# Engineering a nanobody against NADPH-dependent 7-cyano-7-deazaguanine reductase

The target is a bacterial NADPH-dependent 7-cyano-7-deazaguanine reductase.

Target sequence: MAALTPSKTIESFPNPHPDNTYTIQFSTQEFTTLCPLTGQPDFASIHVEYCPGEKCLESKSIKQFLWSFRDEGNFHEDVTNLILNEMVRACQPKWMVVTGHFNARGGIDFIIKARHDAK

Starting nanobody, numbered sequentially rather than by an antibody scheme: QVQLQESGGGLVQAGGSLRLSCAASGHTDSIYRMGWFRQAPGKEREFVGAIKWSDGSTSYADSVKDRFTISRDNAKNTVYLEMNNLKPEDTAVYYCAALARIPRYARYRTYLMYWGQGTQVTVSS

Predicted starting complex, target first:
């Protein structure tokens, strides 16, 4: 996490096993964005699971991309779907699921699950 | 781009009042919400209050809710912070901030946050 430079650019690399059907999962417990109404930080876990097609997401760029929201205001539904759509654009997976788990005051968790399937 | 210019800071005695101004310039049509944050020495920056540009609705931090009032002048693209019954713990640098729409992500409710340079408020006992 040290020396992390935020970036909206998501890099990919060729799938080394394109003849296999497999899944890749990654998550972070350190996702932060700002509440658009109050400007206060919202904290969340982001979990991503996808089945690669021709390309896989490059892990350093994923970290930089997720870190890039900390100074932006985002509603939970919007940022979860934005993350999905940007990652899908970067790697064109067979399918992908992004889950955002946002901490709410009073102990109520807010979970947003967004899915993409290739046509 | 949005540029923010604060004014109105200064020294005031406890119990007194002060009015801060923040003028916005540049691509002000993109502004969704403007507001105020503050940072005291050795502390994290904290939210003070904000106003939604479209309908004028306001929100405030609990610590200032009954003492501070945010208002706006749409013609001047200016937001104001009226601070009453000031206390020494209100001493801080006060920053104006604006949430602006992001064209690339226009279909989402996502925003860039712009900051002013800050203005010092000092409350003496």
């Amino acid at each position: 996490m040290a020396a992390l430079t935020p970036s909206k650019t998501i890099e990919s690399f060729p799938n080394p096993h394109p003849d296999n059907t497999y899944t890749i999962q990654f998550s972070t417990q350190e996702f932060t964005t700002l509440c658009p109404l109050t400007g206060q930080p919202d904290f969340a876990s982001i979990h991503v699971e996808y089945c690669p097609g021709e390309k896989c997401l490059e892990s350093k760029s994923i970290k930089q991309f997720l870190w890039s929201f900390r100074d932006e205001g985002n509603f939970h539904e919007d940022v979860t779907n934005l993350i999905l759509n940007e990652m899908v654009r970067a790697c064109q997976p067979k399918w992908m699921v992004v889950t955002g788990h946002f901490n709410a005051r009073g102990g109520i968790d807010f979970i947003i699950k967004a899915r993409h399937d290739a046509k | 781009q949005v540029q923010l210019q604060e004014s109105g800071g200064g020294l005031v005695q406890a119990g007194g009042s002060l009015r801060l101004s923040c003028a916005a310039s540049g691509h002000t049509d993109s502004i969704y919400r403007m507001g105020w944050f503050r940072q005291a020495p050795g502390k994290e920056r904290e939210f003070v209050g904000a106003i939604k540009w479209s309908d004028g609705s306001t929100s405030y931090a609990d610590s200032v809710k009954d003492r501070f009032t945010i208002s706006r002048d749409n013609a001047k693209n200016t937001v104001y912070l009226e601070m009453n019954n000031l206390k020494p713990e209100d001493t801080a640098v006060y920053y104006c901030a604006a949430l602006a729409r992001i064209p690339r992500y226009a279909r989402y409710r996502t925003y860039l946050m712009y900051w002013g340079q800050g203005t010092q408020v000092t409350v003496s006992s």

All structures here, and all gains, losses and ties, are computed estimates rather than measurements.

## The CDR3 loop

The starting nanobody is the first reference, and it cannot be placed reliably on the target. The first design, I102Y/M113P, alters two CDR3 residues whose partners are therefore unknown. It underperforms in silico. Its placement is just as uncertain, and the effects of the two mutations cannot be separated.

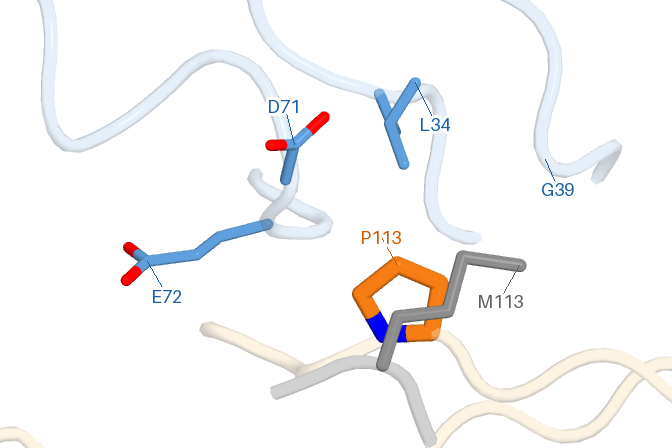
M113P near target Leu34, Gly39, Asp71 and Glu72, with the old side chain gray, the new one orange and target residues blue. Here and below, any dashes link polar atoms that lie close in one sampled model; a bond that most other predictions lack is treated as absent in the text.

R104Y exchanges a positively charged CDR3 side chain, also without known partners, for an aromatic ring. This design underperforms too. No dependable binding mode emerges to explain why.

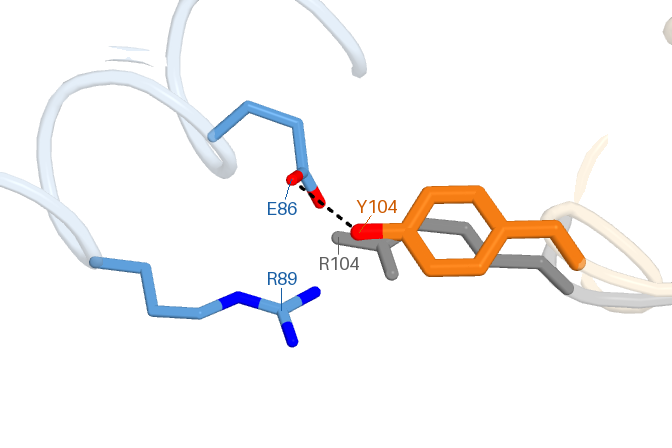
R104Y near target Glu86 and Arg89.

R33K/R104Y pairs that tyrosine with a conservative change in CDR1, where Arg33 likewise has no assignable contacts. The pair underperforms the reference and remains unplaced. Lysine evidently does not rescue the tyrosine variant, though its own effect is unknown.

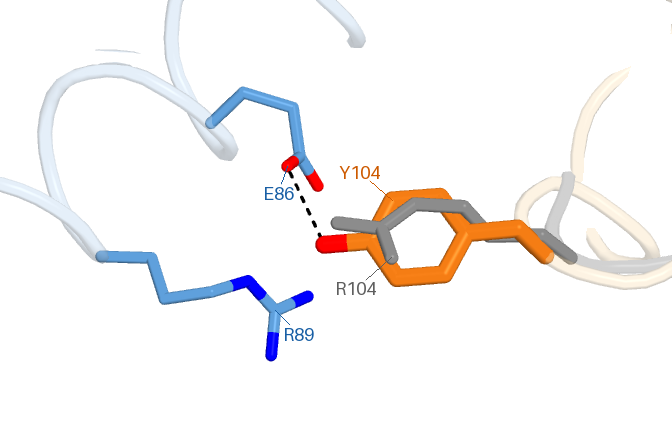
R104Y, from the double mutant, near target Glu86 and Arg89.

Y105S replaces a CDR3 ring, its contacts still undefined, with a small polar group. The design underperforms in silico. Lost packing surface is a possible cause, but the structure is too uncertain to tell.

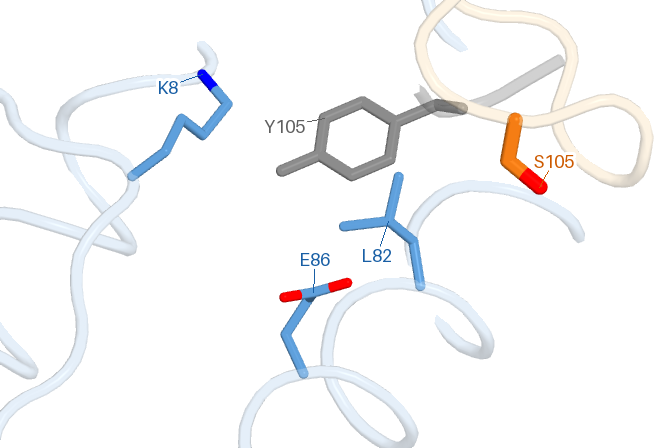
Y105S near target Lys8, Leu82 and Glu86.

T110S removes a methyl group from Thr110, another CDR3 residue without established partners, and keeps the hydroxyl. It outperforms the starting nanobody and becomes the reference. The complex now has a credible arrangement, in which Ser110 hydrogen-bonds to Asn74 in a target loop. An unbranched side chain may fit this spot more easily while still supplying a polar group.

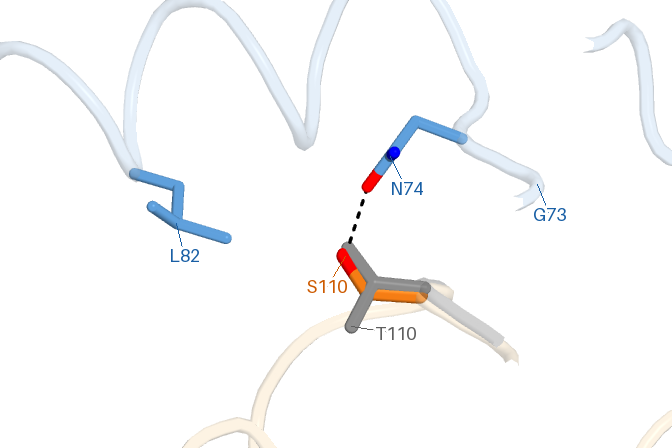
T110S near target Gly73, Asn74 and Leu82.

Y108R changes a CDR3 tyrosine that rests against the target's helical residues Asp78 and Leu82 and hydrogen-bonds to Asn85. The design underperforms by a wide margin, and its placement becomes unreliable. Although an aspartate is nearby, flexible arginine probably cannot replace a ring that both covers the helix and positions a hydroxyl.

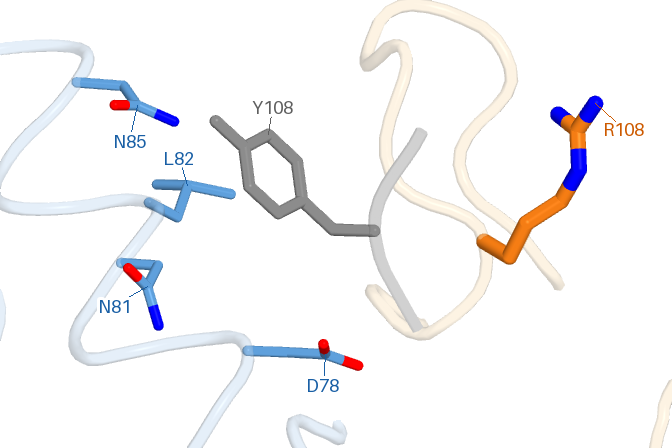
Y108R near target Asp78, Asn81, Leu82 and Asn85.

## Around target Pro36, Leu37 and Glu72

R33N/Y111F alters CDR1 and CDR3 together. Arg33 only grazes target Pro36 and Leu37, while Tyr111 makes a main-chain hydrogen bond with target Gly73. The design outperforms the reference and replaces it.

Asn33 now hydrogen-bonds to the backbone of Pro36 and Leu37. Phe111 keeps the main-chain bond and also packs against Pro36, Gly73 and Phe75. Elsewhere, binder Tyr32 gains contact with Pro36 and Phe75, and binder Phe47 takes over from Phe37 against target Thr38. Binder Tyr105 loses target Glu86, and Met113 loses Gly73. A short amide suits exposed backbone and a plain ring suits a nonpolar patch, so either mutation could contribute.

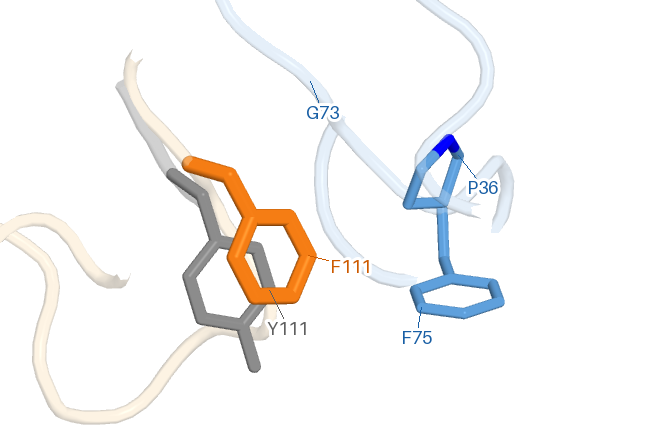
Y111F near target Pro36, Gly73 and Phe75.

L99G/I102F changes two CDR3 residues: Leu99, which lies against target Pro36, and Ile102, which lies against Glu72. In silico, the design underperforms severely. No reliable complex remains. Glycine may leave a cavity and loosen the loop, or phenylalanine may crowd the glutamate.

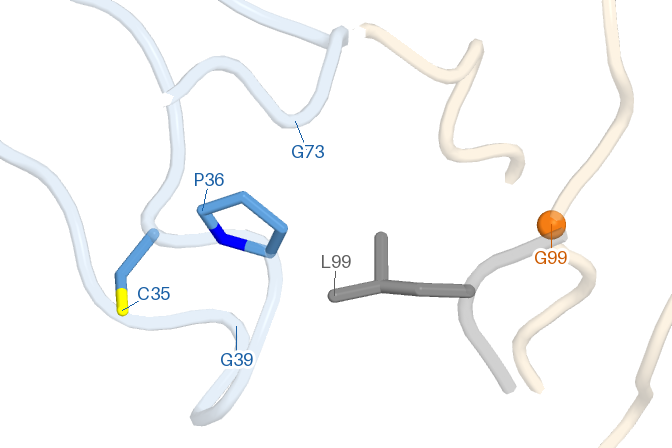
L99G near target Cys35, Pro36, Gly39 and Gly73.

In Y32F/K52I, the residues replaced are Tyr32, which covers target Pro36 and Phe75, and Lys52 in CDR2, which just brushes Leu37. This design outperforms the reference, and both mutations are carried forward. Phe32 retains the tyrosine's partners and adds Leu37, while Ile52 packs against that same leucine. Removing a hydroxyl and a charge plausibly gives this hydrophobic patch a better-matched cover, though neither change is tested alone.

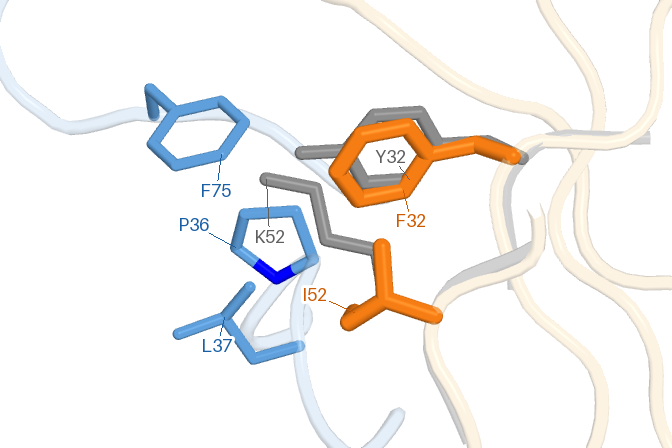
Y32F and K52I near target Pro36, Leu37 and Phe75.

A50E/L112R introduces two charges. Ala50 in CDR2 makes only glancing contact with target Leu37 and Thr38, and Leu112 in CDR3 leans on Glu72. The result underperforms heavily, with no trustworthy placement. A glutamate forced against Leu37 could be costly in both space and lost hydration, but the arginine may share responsibility.

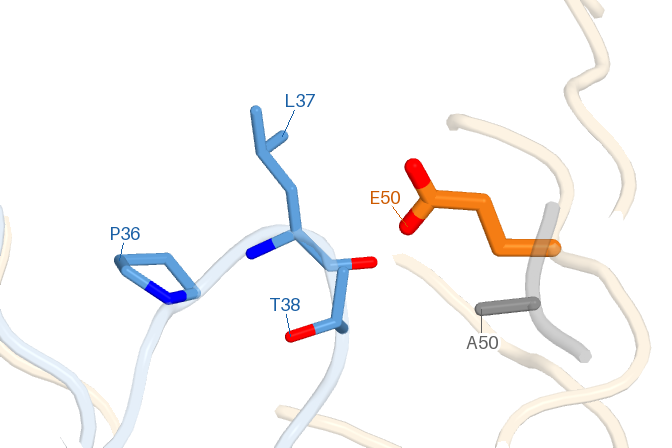
A50E near target Pro36, Leu37 and Thr38.

L112K changes only the leucine beside target Glu72. The design performs about level with the reference, which stays in place. Lys112 forms no lasting target contact, so the opposite charges yield no stable salt bridge. This tolerance suggests that the leucine's contact is dispensable, and it points toward A50E in the previous design without proving the case.

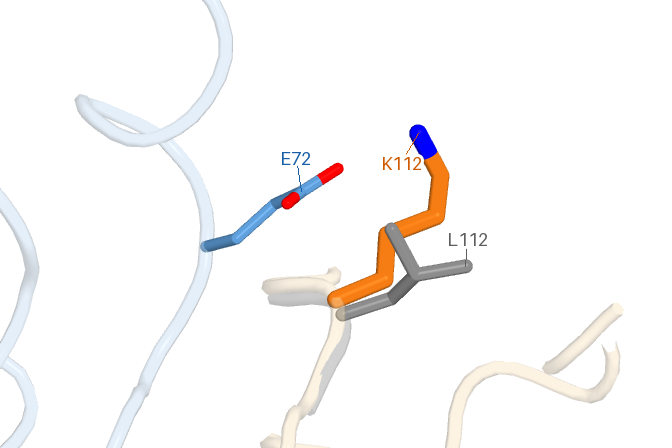
L112K near target Glu72.

F32I substitutes a branched aliphatic side chain for the ring that spans target Pro36, Leu37 and Phe75. It underperforms sharply in silico, and the nanobody can no longer be positioned with confidence. Both tyrosine and phenylalanine support packing here, so the site appears to need an aromatic ring's reach and flat face rather than hydrophobicity alone.

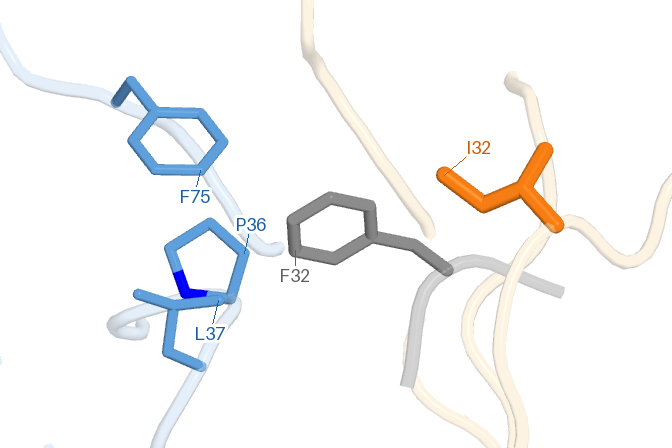
F32I near target Pro36, Leu37 and Phe75.

F111Y restores the hydroxyl to a ring that packs against target Pro36, Gly73 and Phe75, with a main-chain bond to Gly73. The design underperforms the reference. All these contacts persist, so they do not explain the difference, although partly burying a hydroxyl may carry a cost. This single change does support a contribution from Phe111 to the earlier R33N/Y111F gain.

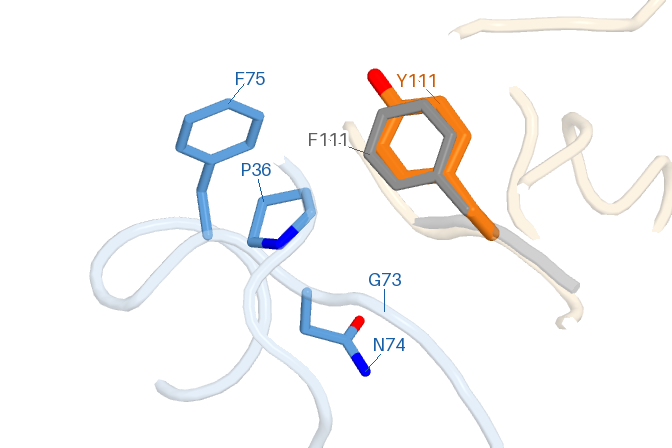
F111Y near target Pro36, Gly73, Asn74 and Phe75.

L99I/L112I moves the branch point in two leucines, which touch target Pro36 and Glu72 respectively. This design also underperforms in silico. Ile99 contacts Pro36 and Thr38, and binder Asn33 gains packing against Leu37. However, Ile112 has no persistent partner, and binder Arg109 loses a backbone hydrogen bond to target Asp78. Because L112K gives up the Glu72 contact without evident cost, a shift in CDR3 shape caused by either isoleucine is a likelier explanation.

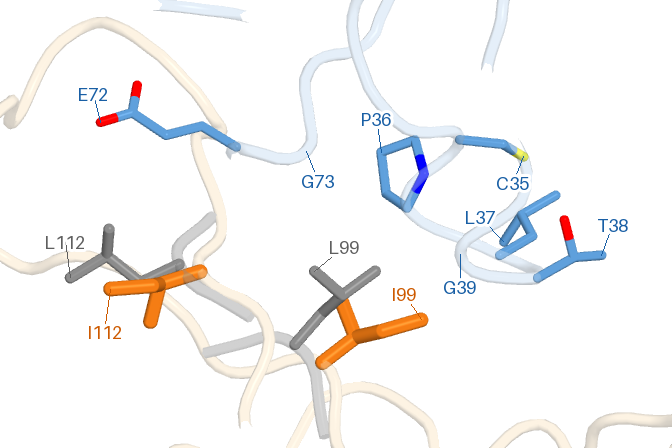
L99I and L112I near target Pro36, Thr38, Glu72 and Gly73.

## The target's helix and neighboring loops

I52F/Y108W enlarges two side chains. Ile52 sits against target Leu37, while Tyr108 lies along Asp78, Asn81 and Leu82 and hydrogen-bonds to Asn85. The design underperforms by a large margin and lacks a dependable binding mode. Either larger group might not fit, and tryptophan also lacks the tyrosine hydroxyl.

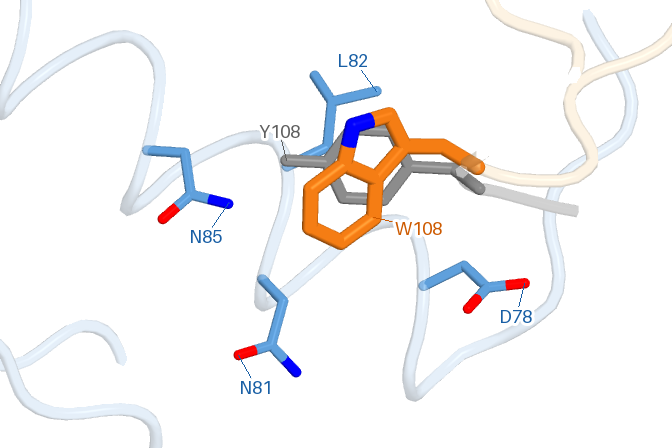
Y108W near target Asp78, Asn81, Leu82 and Asn85.

N33I/S110Y replaces two small polar residues. Asn33 hydrogen-bonds to the backbone of target Pro36 and Leu37, and Ser110 to Asn74. In silico, the pair underperforms drastically, leaving the complex ill defined. Isoleucine's side chain cannot make hydrogen bonds, and tyrosine may be too bulky where even threonine fares worse than serine. Either could account for the loss.

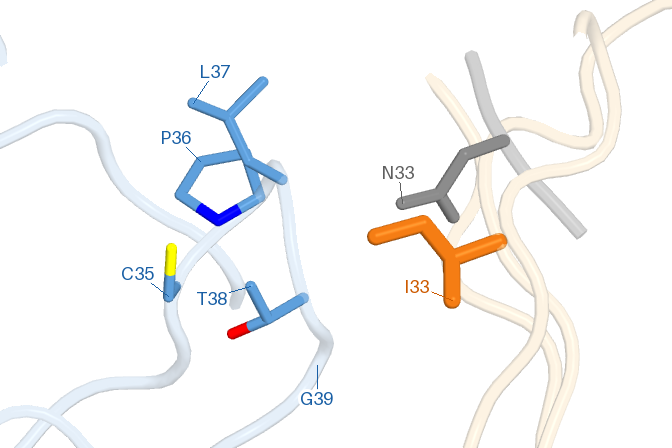
N33I near target Cys35, Pro36, Leu37, Thr38 and Gly39.

I102N puts a polar amide in place of the isoleucine packed against target Glu72. It outperforms the reference and is retained. Asn102 itself hardly contacts Glu72, but binder Arg104 now packs against target Lys8, and Tyr105 against Phe69 and Glu86. The benefit may be indirect, with asparagine letting this stretch of CDR3 settle closer to the target.

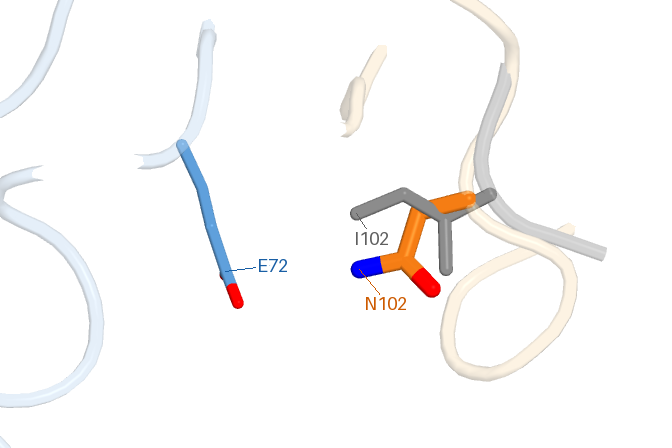
I102N near target Glu72.

## What the target wants from a binder

The best design carries Y32F/R33N/K52I/I102N/T110S/Y111F. It greatly outperforms the starting nanobody in silico, and its interface is predicted with confidence.

Final sequence: QVQLQESGGGLVQAGGSLRLSCAASGHTDSIFNMGWFRQAPGKEREFVGAIIWSDGSTSYADSVKDRFTISRDNAKNTVYLEMNNLKPEDTAVYYCAALARNPRYARYRSFLMYWGQGTQVTVSS

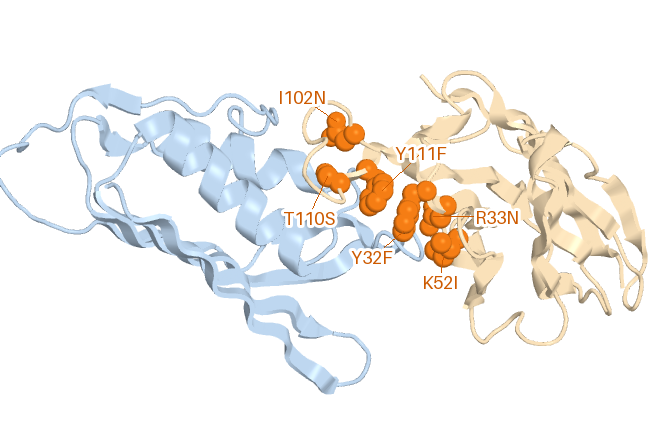
The final complex, with the target pale blue, the binder pale orange and side chains that differ from the start as orange spheres.

The predictions favor a nonpolar cover over target Pro36, Leu37 and Phe75: phenylalanine at binder positions 32 and 111, isoleucine at 52 and leucine at 99. Framework Phe37 and Phe47, together with Met113, extend this surface over target Leu34 and Thr38 to Gln40. Small polar residues suit the hydrogen-bonding sites, with Asn33 facing the backbone of Pro36 and Leu37, and Ser110 facing Asn74.

Along the helical surface, the models favor tyrosines. Binder Tyr108 combines packing with a hydrogen bond to target Asn85, and Tyr105 touches Lys8, Phe69, Leu82 and Glu86. Binder Arg109, never varied, forms salt bridges with target Glu77 and Asp78 and a main-chain bond with Phe75. Near Glu72, direct packing seems less important: asparagine is preferred to isoleucine at binder position 102, and 112 tolerates lysine.

The clearest changes to avoid, according to the predictions, are isoleucine at 32 and arginine at 108, followed by a hydroxyl on the ring at 111. Tyrosine at 104 and serine at 105 are disfavored in the starting background. Charge at 50, glycine at 99, isoleucine at 33 and extra bulk at 52, 102, 108 or 110 also warrant caution, although that evidence comes only from paired mutations.